Designing a minibinder against a TNase-like protein

The target is a TNase-like domain-containing protein from Pseudomonadota, and the sequence used here may be just one domain of it.

Target sequence: MLFFLPAGAALAESFIAGSVIVLDGDTVLVWRETGGRPQKVRLADIDAPEKDQDFGDASKRSLMEMLSGLQVRVDPVAVDVYGRLVARLYTDGGSVNEELIRRGMAWEYSLQHRNREYLRLQDDARQARRGLWAQRDPMAPSQWRKIHPAVPHEPPQPDYRCGSKRHCGQIVTCDEAHYHLTRCGVKALDPDGDGLPCDALCAAR

Starting design, a 77-residue minibinder: DDDSMEITITNNDIKIKITLDDDDEEYTLTGKIEGDTAIIEIDNEDDEMLRFIATSMLRILIKRLRLKNGVKVIVKQ

Structure prediction before any mutation:
Amino acid sequence: MLFFLPAGAALAESFIAGSVIVLDGDTVLVWRETGGRPQKVRLADIDAPEKDQDFGDASKRSLMEMLSGLQVRVDPVAVDVYGRLVARLYTDGGSVNEELIRRGMAWEYSLQHRNREYLRLQDDARQARRGLWAQRDPMAPSQWRKIHPAVPHEPPQPDYRCGSKRHCGQIVTCDEAHYHLTRCGVKALDPDGDGLPCDALCAAR
Amino acid sequence: DDDSMEITITNNDIKIKITLDDDDEEYTLTGKIEGDTAIIEIDNEDDEMLRFIATSMLRILIKRLRLKNGVKVIVKQ
Repeated sequence: MLFFLPAGAALAESFIAGSVIVLDGDTVLVWRETGGRPQKVRLADIDAPEKDQDFGDASKRSLMEMLSGLQVRVDPVAVDVYGRLVARLYTDGGSVNEELIRRGMAWEYSLQHRNREYLRLQDDARQARRGLWAQRDPMAPSQWRKIHPAVPHEPPQPDYRCGSKRHCGQIVTCDEAHYHLTRCGVKALDPDGDGLPCDALCAAR
Repeated sequence: DDDSMEITITNNDIKIKITLDDDDEEYTLTGKIEGDTAIIEIDNEDDEMLRFIATSMLRILIKRLRLKNGVKVIVKQ
């Protein structure tokens, strides 16, 4: 898979995170030392159990423990189709990505399985029954996602924060659609340009 | 996305508010600047996320406030 390196964040050499918050076993939220807007960082070449999958909490906690109180270096390698920075993370203890695999907290997930070292680390963890490999029949997160497609955990609700919604499938009421179109400038909600956003939602009469 | 961190400093009092939009979670930490040190206070030592957040603030606070003696995390009584 070929990633584009946009002129902004993806050109960055390695940098020291100003702040880090762990979102799940393979995703962190990172602030630069200057602050500003946070950036989601996906750990390259690994795939951790999902939040609602067995071992998901254990994987997340393991990543939190590895980073706690330590300087975190982010080494970007790409930006994915979701706009996340794809990176390797390091502490003074070494590669975080490798250690997650070594401990059985994540699966190897490189493009076409080309990361031979991560495959070897995964085989070692599997044979030693470390972490998720202690489960009787561990399921790959990619398979879990296929069986359990993303479903909202709560009913959709109106949201009047600009930037929060970008297409009609996210919009709950016609009033909210008008708000995002007119106050937030989301012109994609009115592709015909007639001033009526989300025709199916707003054209009820 | 609406993930955010807001740091407010008033008369040496520190307030940090973190919003994680996707999880509908919000964390607030307080503290104070004493000399060249920031003291971040948490009120639940068993809350792993609060402890993690408090320790992850170190470089931003050190850099932005020129704290020569760094950041300390203590448990509030």

The site centres on the target's strand from G18 to L23, with L29, W31 and the helical residue M64 offering further nonpolar surface. Around them lie the target's charged E33, R37, K40, K51 and R61. The binder meets this surface with a helix, strands and acidic loops. All structures and outcomes here come from computation rather than measurement. Replacements are always in the binder.

Problem: What does L20I do in the binder's second strand?

Solution: The modelled interface holds about level, and the starting design stays. Leucine rests against the target's I21 and L23, while isoleucine keeps only L23, apparently at little cost.

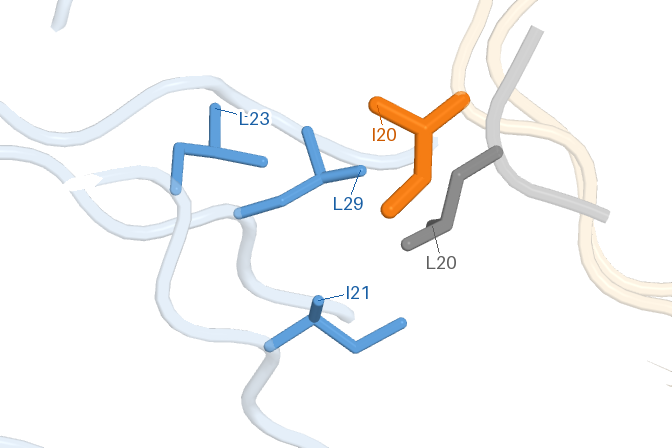
L20I, with the old side chain gray, the new one orange and the target's I21, L23 and L29 blue. Throughout, dashed lines are the polar contacts of just the one model drawn; the text goes by what most predictions agree on, which may be fewer bonds.

Problem: How does R59K, in the helix, fare?

Solution: This mutant is expected to be a weaker binder. Arginine lies against the target's I16, G18 and Q71, forms a salt bridge with E33 and hydrogen-bonds to Q71. The mutant cannot be placed reliably. Lysine keeps the charge, so arginine's broad, hydrogen-bonding tip probably matters too.

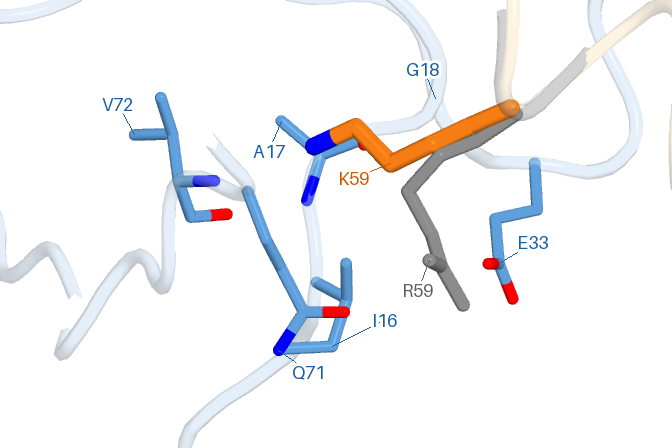
R59K with the target's I16, G18, E33 and Q71.

Problem: What follows from T55Y, one helical turn earlier?

Solution: The modelled interface improves greatly, and Y55 is carried forward. Both threonine and tyrosine only graze the target's S68 and G69. Next door, the binder's S56 trades a hydrogen bond to the backbone of the target's V20 for one to S19. The ring may help seat the helix, but the contacts do not explain so large a gain.

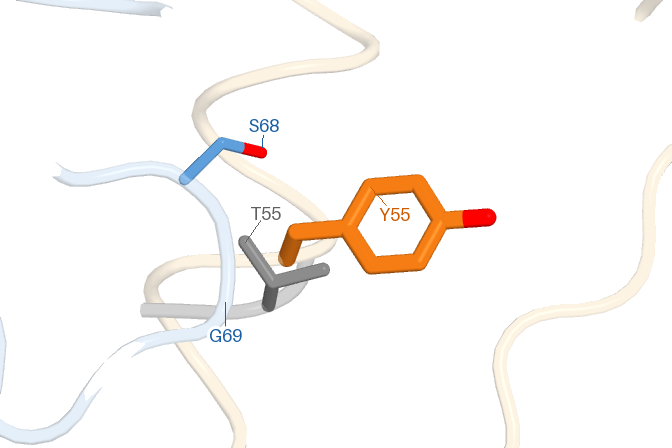
T55Y with the target's S68 and G69.

Problem: What happens with the neighbouring replacement S56D?

Solution: A much weaker binder is expected. Serine hydrogen-bonds to the target's S19 through both backbone and side chain, whereas aspartate yields no dependable pose. A larger, charged group probably fits poorly so close to the target's strand.

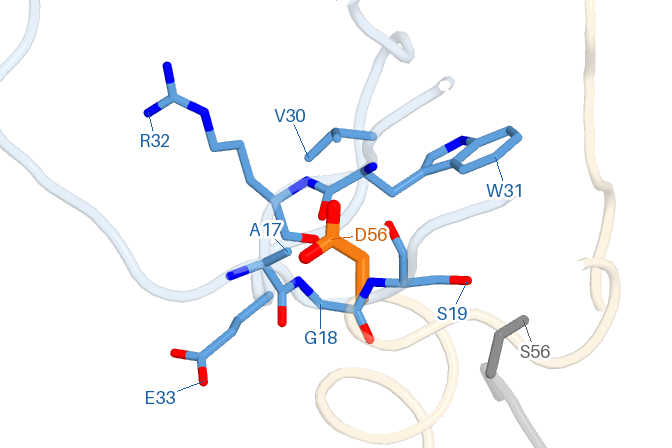
S56D with the target's G18, S19, W31 and E33.

Problem: What does D3S+F52H+R64L do across the first loop and the helix?

Solution: The modelled interface improves, making this the best design so far. F52 lay against the target's V20, I21, V22, M64, L67 and S68. Histidine keeps I21, V22 and M64 and adds a hydrogen bond to the V22 backbone, something a phenyl ring cannot offer. S3 loosens the hold that D3 had on the target's L29, and L64 makes no lasting contact where R64 had only skimmed the target's E33 and G35.

Elsewhere, the binder's R59 settles against the target's Q71, and its E48 is no longer near the like-charged target residue E65. The binder's M49 loses the target's M64, and its I60 loses a backbone hydrogen bond with the target's G18. No single replacement can take the credit, and all three are carried forward.

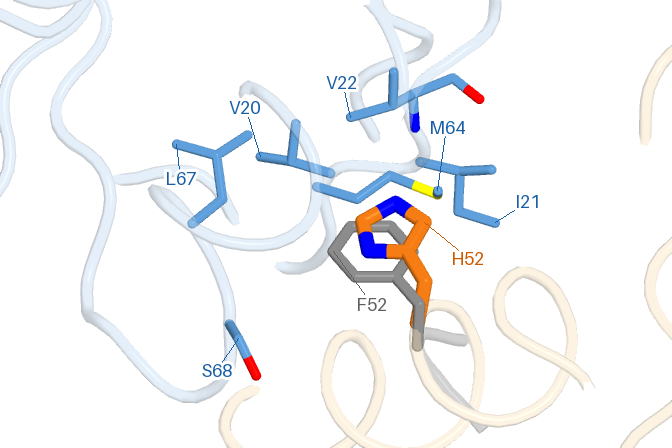
F52H with the target's V20, I21, V22, M64, L67 and S68.

Problem: How does D1N+D2I+S56T compare with the best design so far?

Solution: The modelled interface deteriorates sharply, leaving no trustworthy pose. D1 and D2 had formed salt bridges with the target's K40 and R37, respectively, and both charges are removed. Threonine keeps a hydroxyl, but its extra methyl may crowd the target's S19. These effects cannot be separated.

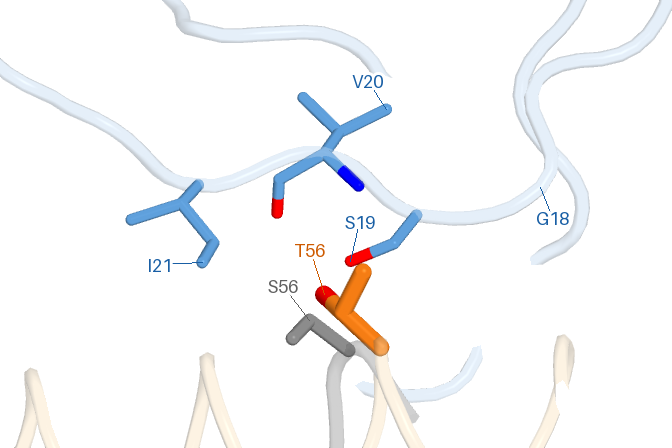
S56T with the target's G18, S19, V20 and I21.

Problem: What comes of H52I+S56F+R59Q, along one face of the helix?

Solution: This is expected to be a far weaker binder, and its placement is uncertain. The old side chains hydrogen-bonded to the target's V22, S19 and Q71, respectively. Isoleucine and phenylalanine side chains cannot make such bonds, and glutamine lacks the charge to pair with the target's E33. Any of these could contribute.

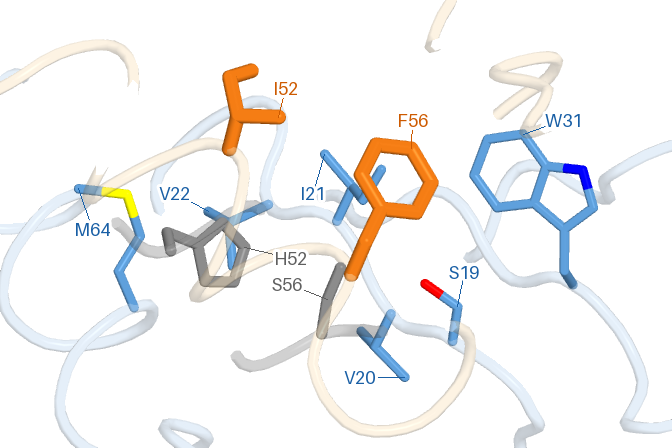
H52I+S56F with the target's S19, I21, V22 and M64.

Problem: And what of the polar set D23N+H52N+S56E?

Solution: The modelled interface deteriorates severely, and no clear pose emerges. N23 lacks the charge that paired with the target's K51, N52 lacks the ring that lay against its I21, V22 and M64, and E56 puts a long acid where serine met its S19. Polarity alone seems insufficient, though the blame cannot be assigned.

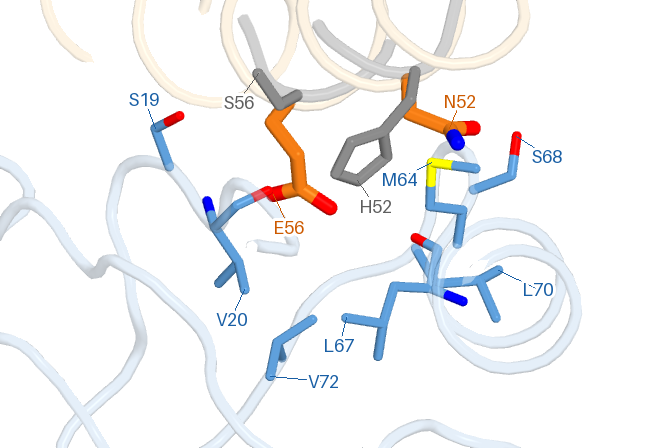
H52N+S56E with the target's S19, V20, M64 and L67.

Problem: What is the effect of R51V in the helix?

Solution: A far weaker binder is expected. Neither side chain touches the target steadily, yet the binder shifts: its D1 loses the target's K40, and its R59 loses contact with the target's I16 and the hydrogen bond to Q71. Direct contacts at position 51 do not explain this. Valine is a poor helix former and may disturb the binder's own structure.

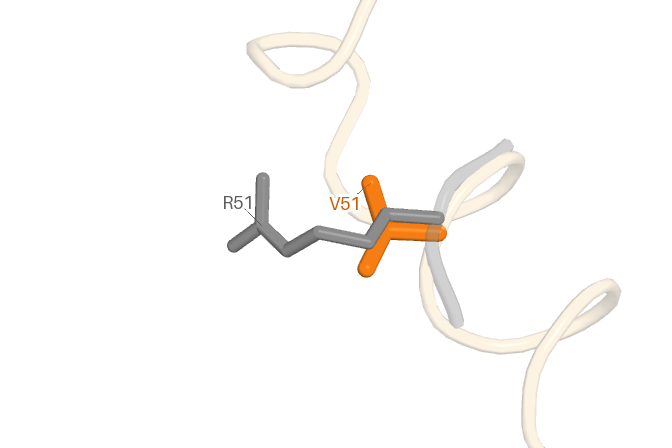
R51V, with no target residue near enough to draw.

Problem: Where does M5Y+S56Q+R59I lead?

Solution: The modelled interface deteriorates greatly, and the mutant has no reliable placement. M5, in the first strand, had rested on the target's W31. Glutamine may be too long to mimic serine at the target's S19, and isoleucine cannot repeat arginine's polar bonds to its E33 and Q71. The part played by tyrosine is unknown.

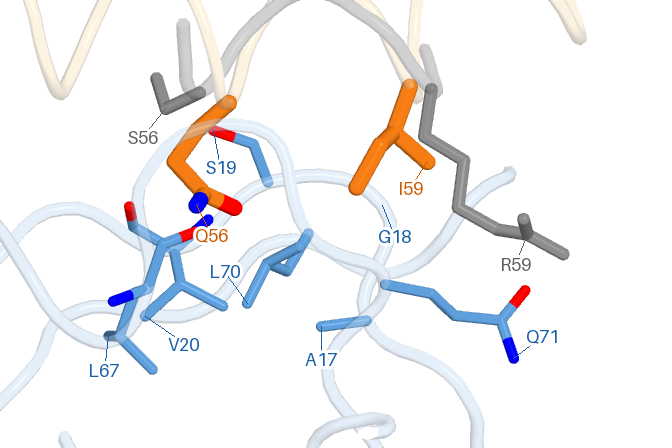
S56Q+R59I with the target's G18, S19, V20 and Q71.

Problem: What does D1S do at the start of the chain?

Solution: It is expected to give a weaker binder. Aspartate forms a salt bridge with the target's K40 while its backbone hydrogen-bonds to the target's R37. Serine holds neither, suggesting that the charge tethers this end of the chain.

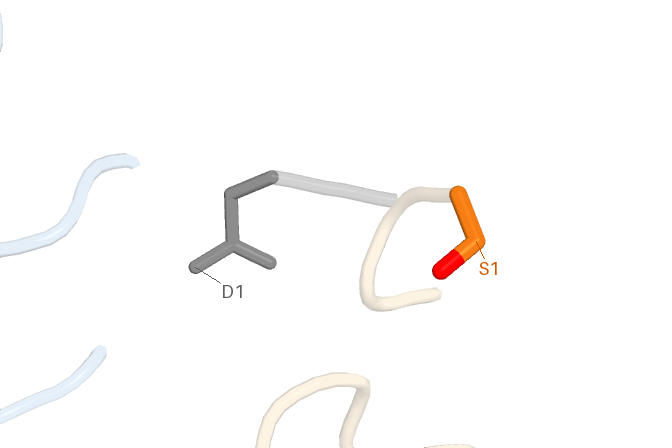
D1S, with no target residue near enough to draw.

Problem: How does the helix respond to L58I?

Solution: The modelled interface is essentially unchanged, and L58 stays. Leucine only brushes the target's G69 and isoleucine has no persistent contact, so there seems little to lose.

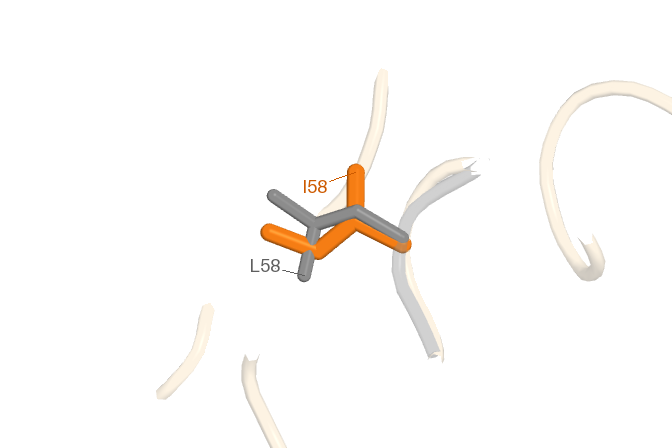
L58I, with no target residue near enough to draw.

Problem: What results from the helix replacements E48W+I53V+I60N?

Solution: The modelled interface deteriorates. Tryptophan spreads over the target's K60, R61 and M64 but gives up glutamate's salt bridge to R61. V53 scarcely reaches the target's I21, and N60 scarcely reaches its G18 and S19, all of which the isoleucines had covered. The binder's M49 regains the target's M64, but its I18 loses I21, its S56 side chain loses S19 and its R59 loses I16. Together, the losses seem to outweigh the new packing.

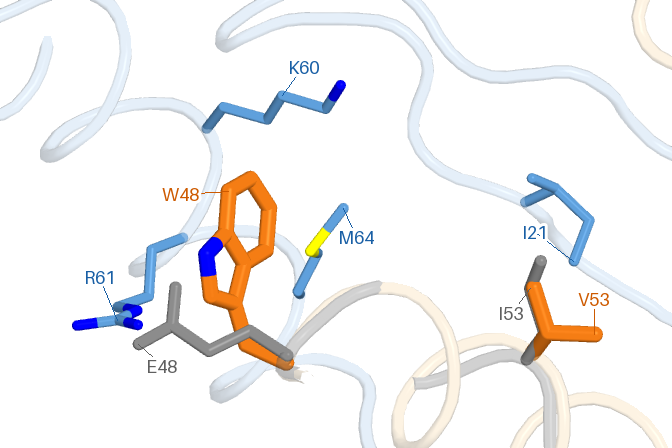
E48W+I53V with the target's I21, K60, R61 and M64.

Problem: What happens when D22R+R59H+K63Q alters the binder's charges?

Solution: The mutant is expected to be a much weaker binder. R22 loses aspartate's salt bridge with the target's K40 and may repel it. H59 only skims the target's G18 and Q71, without arginine's bonds, and Q63 loses lysine's faint contact with the target's E33. The binder shifts, bringing its I60 against the target's T34, while its D1 and D23 lose their partners. Disrupted charge pairing is a plausible shared cause.

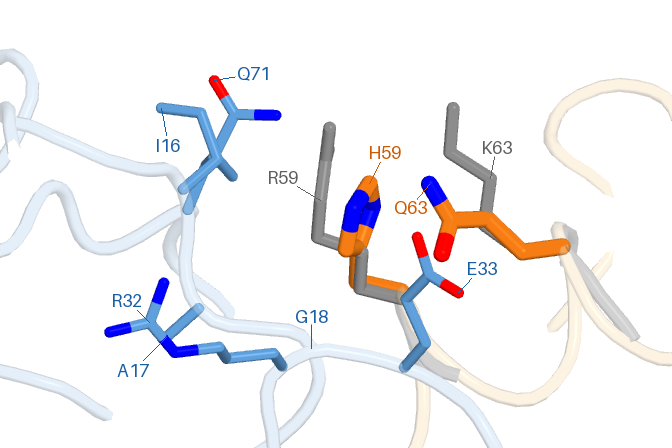
R59H+K63Q with the target's I16, G18, E33 and Q71.

Problem: How does S3M fare in the first loop?

Solution: The modelled interface deteriorates sharply. Serine sits lightly beside the target's L29 and P38, and with methionine no convincing pose is found. Such slight contacts explain little, though a loop that accepts aspartate and serine may need a short, polar residue.

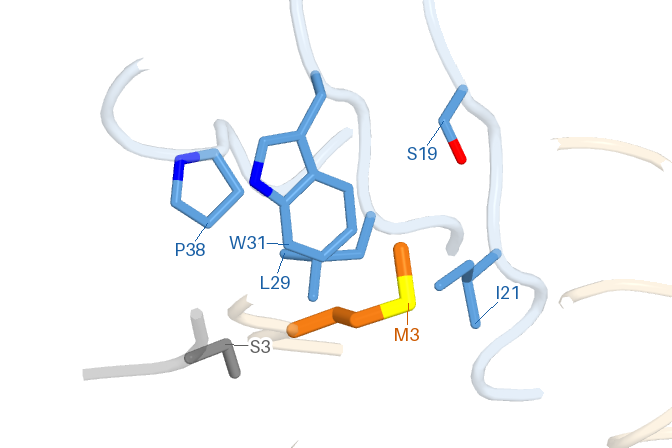
S3M with the target's L29, W31 and P38.

Problem: What does S56L do in the helix?

Solution: A far weaker binder is expected, with no settled pose. Leucine removes the hydroxyl that bonds to the target's S19 and adds bulk where there is probably little room.

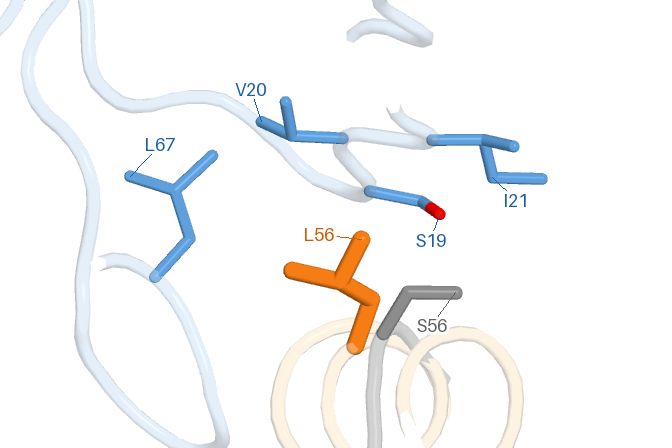
S56L with the target's S19, V20, I21 and L67.

The best design overall carries D3S+F52H+T55Y+R64L. Its interface is modelled with confidence, and it is expected to be a far stronger binder than the starting design.

Final sequence: DDSSMEITITNNDIKIKITLDDDDEEYTLTGKIEGDTAIIEIDNEDDEMLRHIAYSMLRILIKLLRLKNGVKVIVKQ

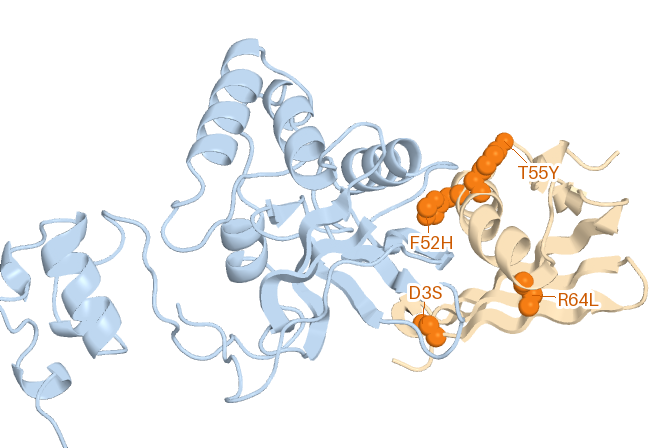
The final complex, with the target pale blue, the binder pale orange and the side chains that differ from the start as orange spheres.

Against this target, the predictions favor a helix with a small serine at binder position 56, bonded to the target's S19, and an arginine at 59 reaching its I16, E33 and Q71. They favor tyrosine at 55, beside the target's G69. Histidine at 52 combines packing with a bond to the target's V22 backbone, although its benefit is seen only alongside other replacements. In the final model, the binder's nonpolar I18, L20 and I53 cover the target's I21, its M5 covers W31, and its I60 covers G18 and S19.

Around that core, the predictions favor acids facing the target's R37, K40, K51 and R61, most clearly at binder position 1 and less certainly at 2, 22, 23 and 48. They argue against removing those charges, enlarging the binder's S56, replacing its R59 even with lysine, or putting methionine at position 3 or valine at 51.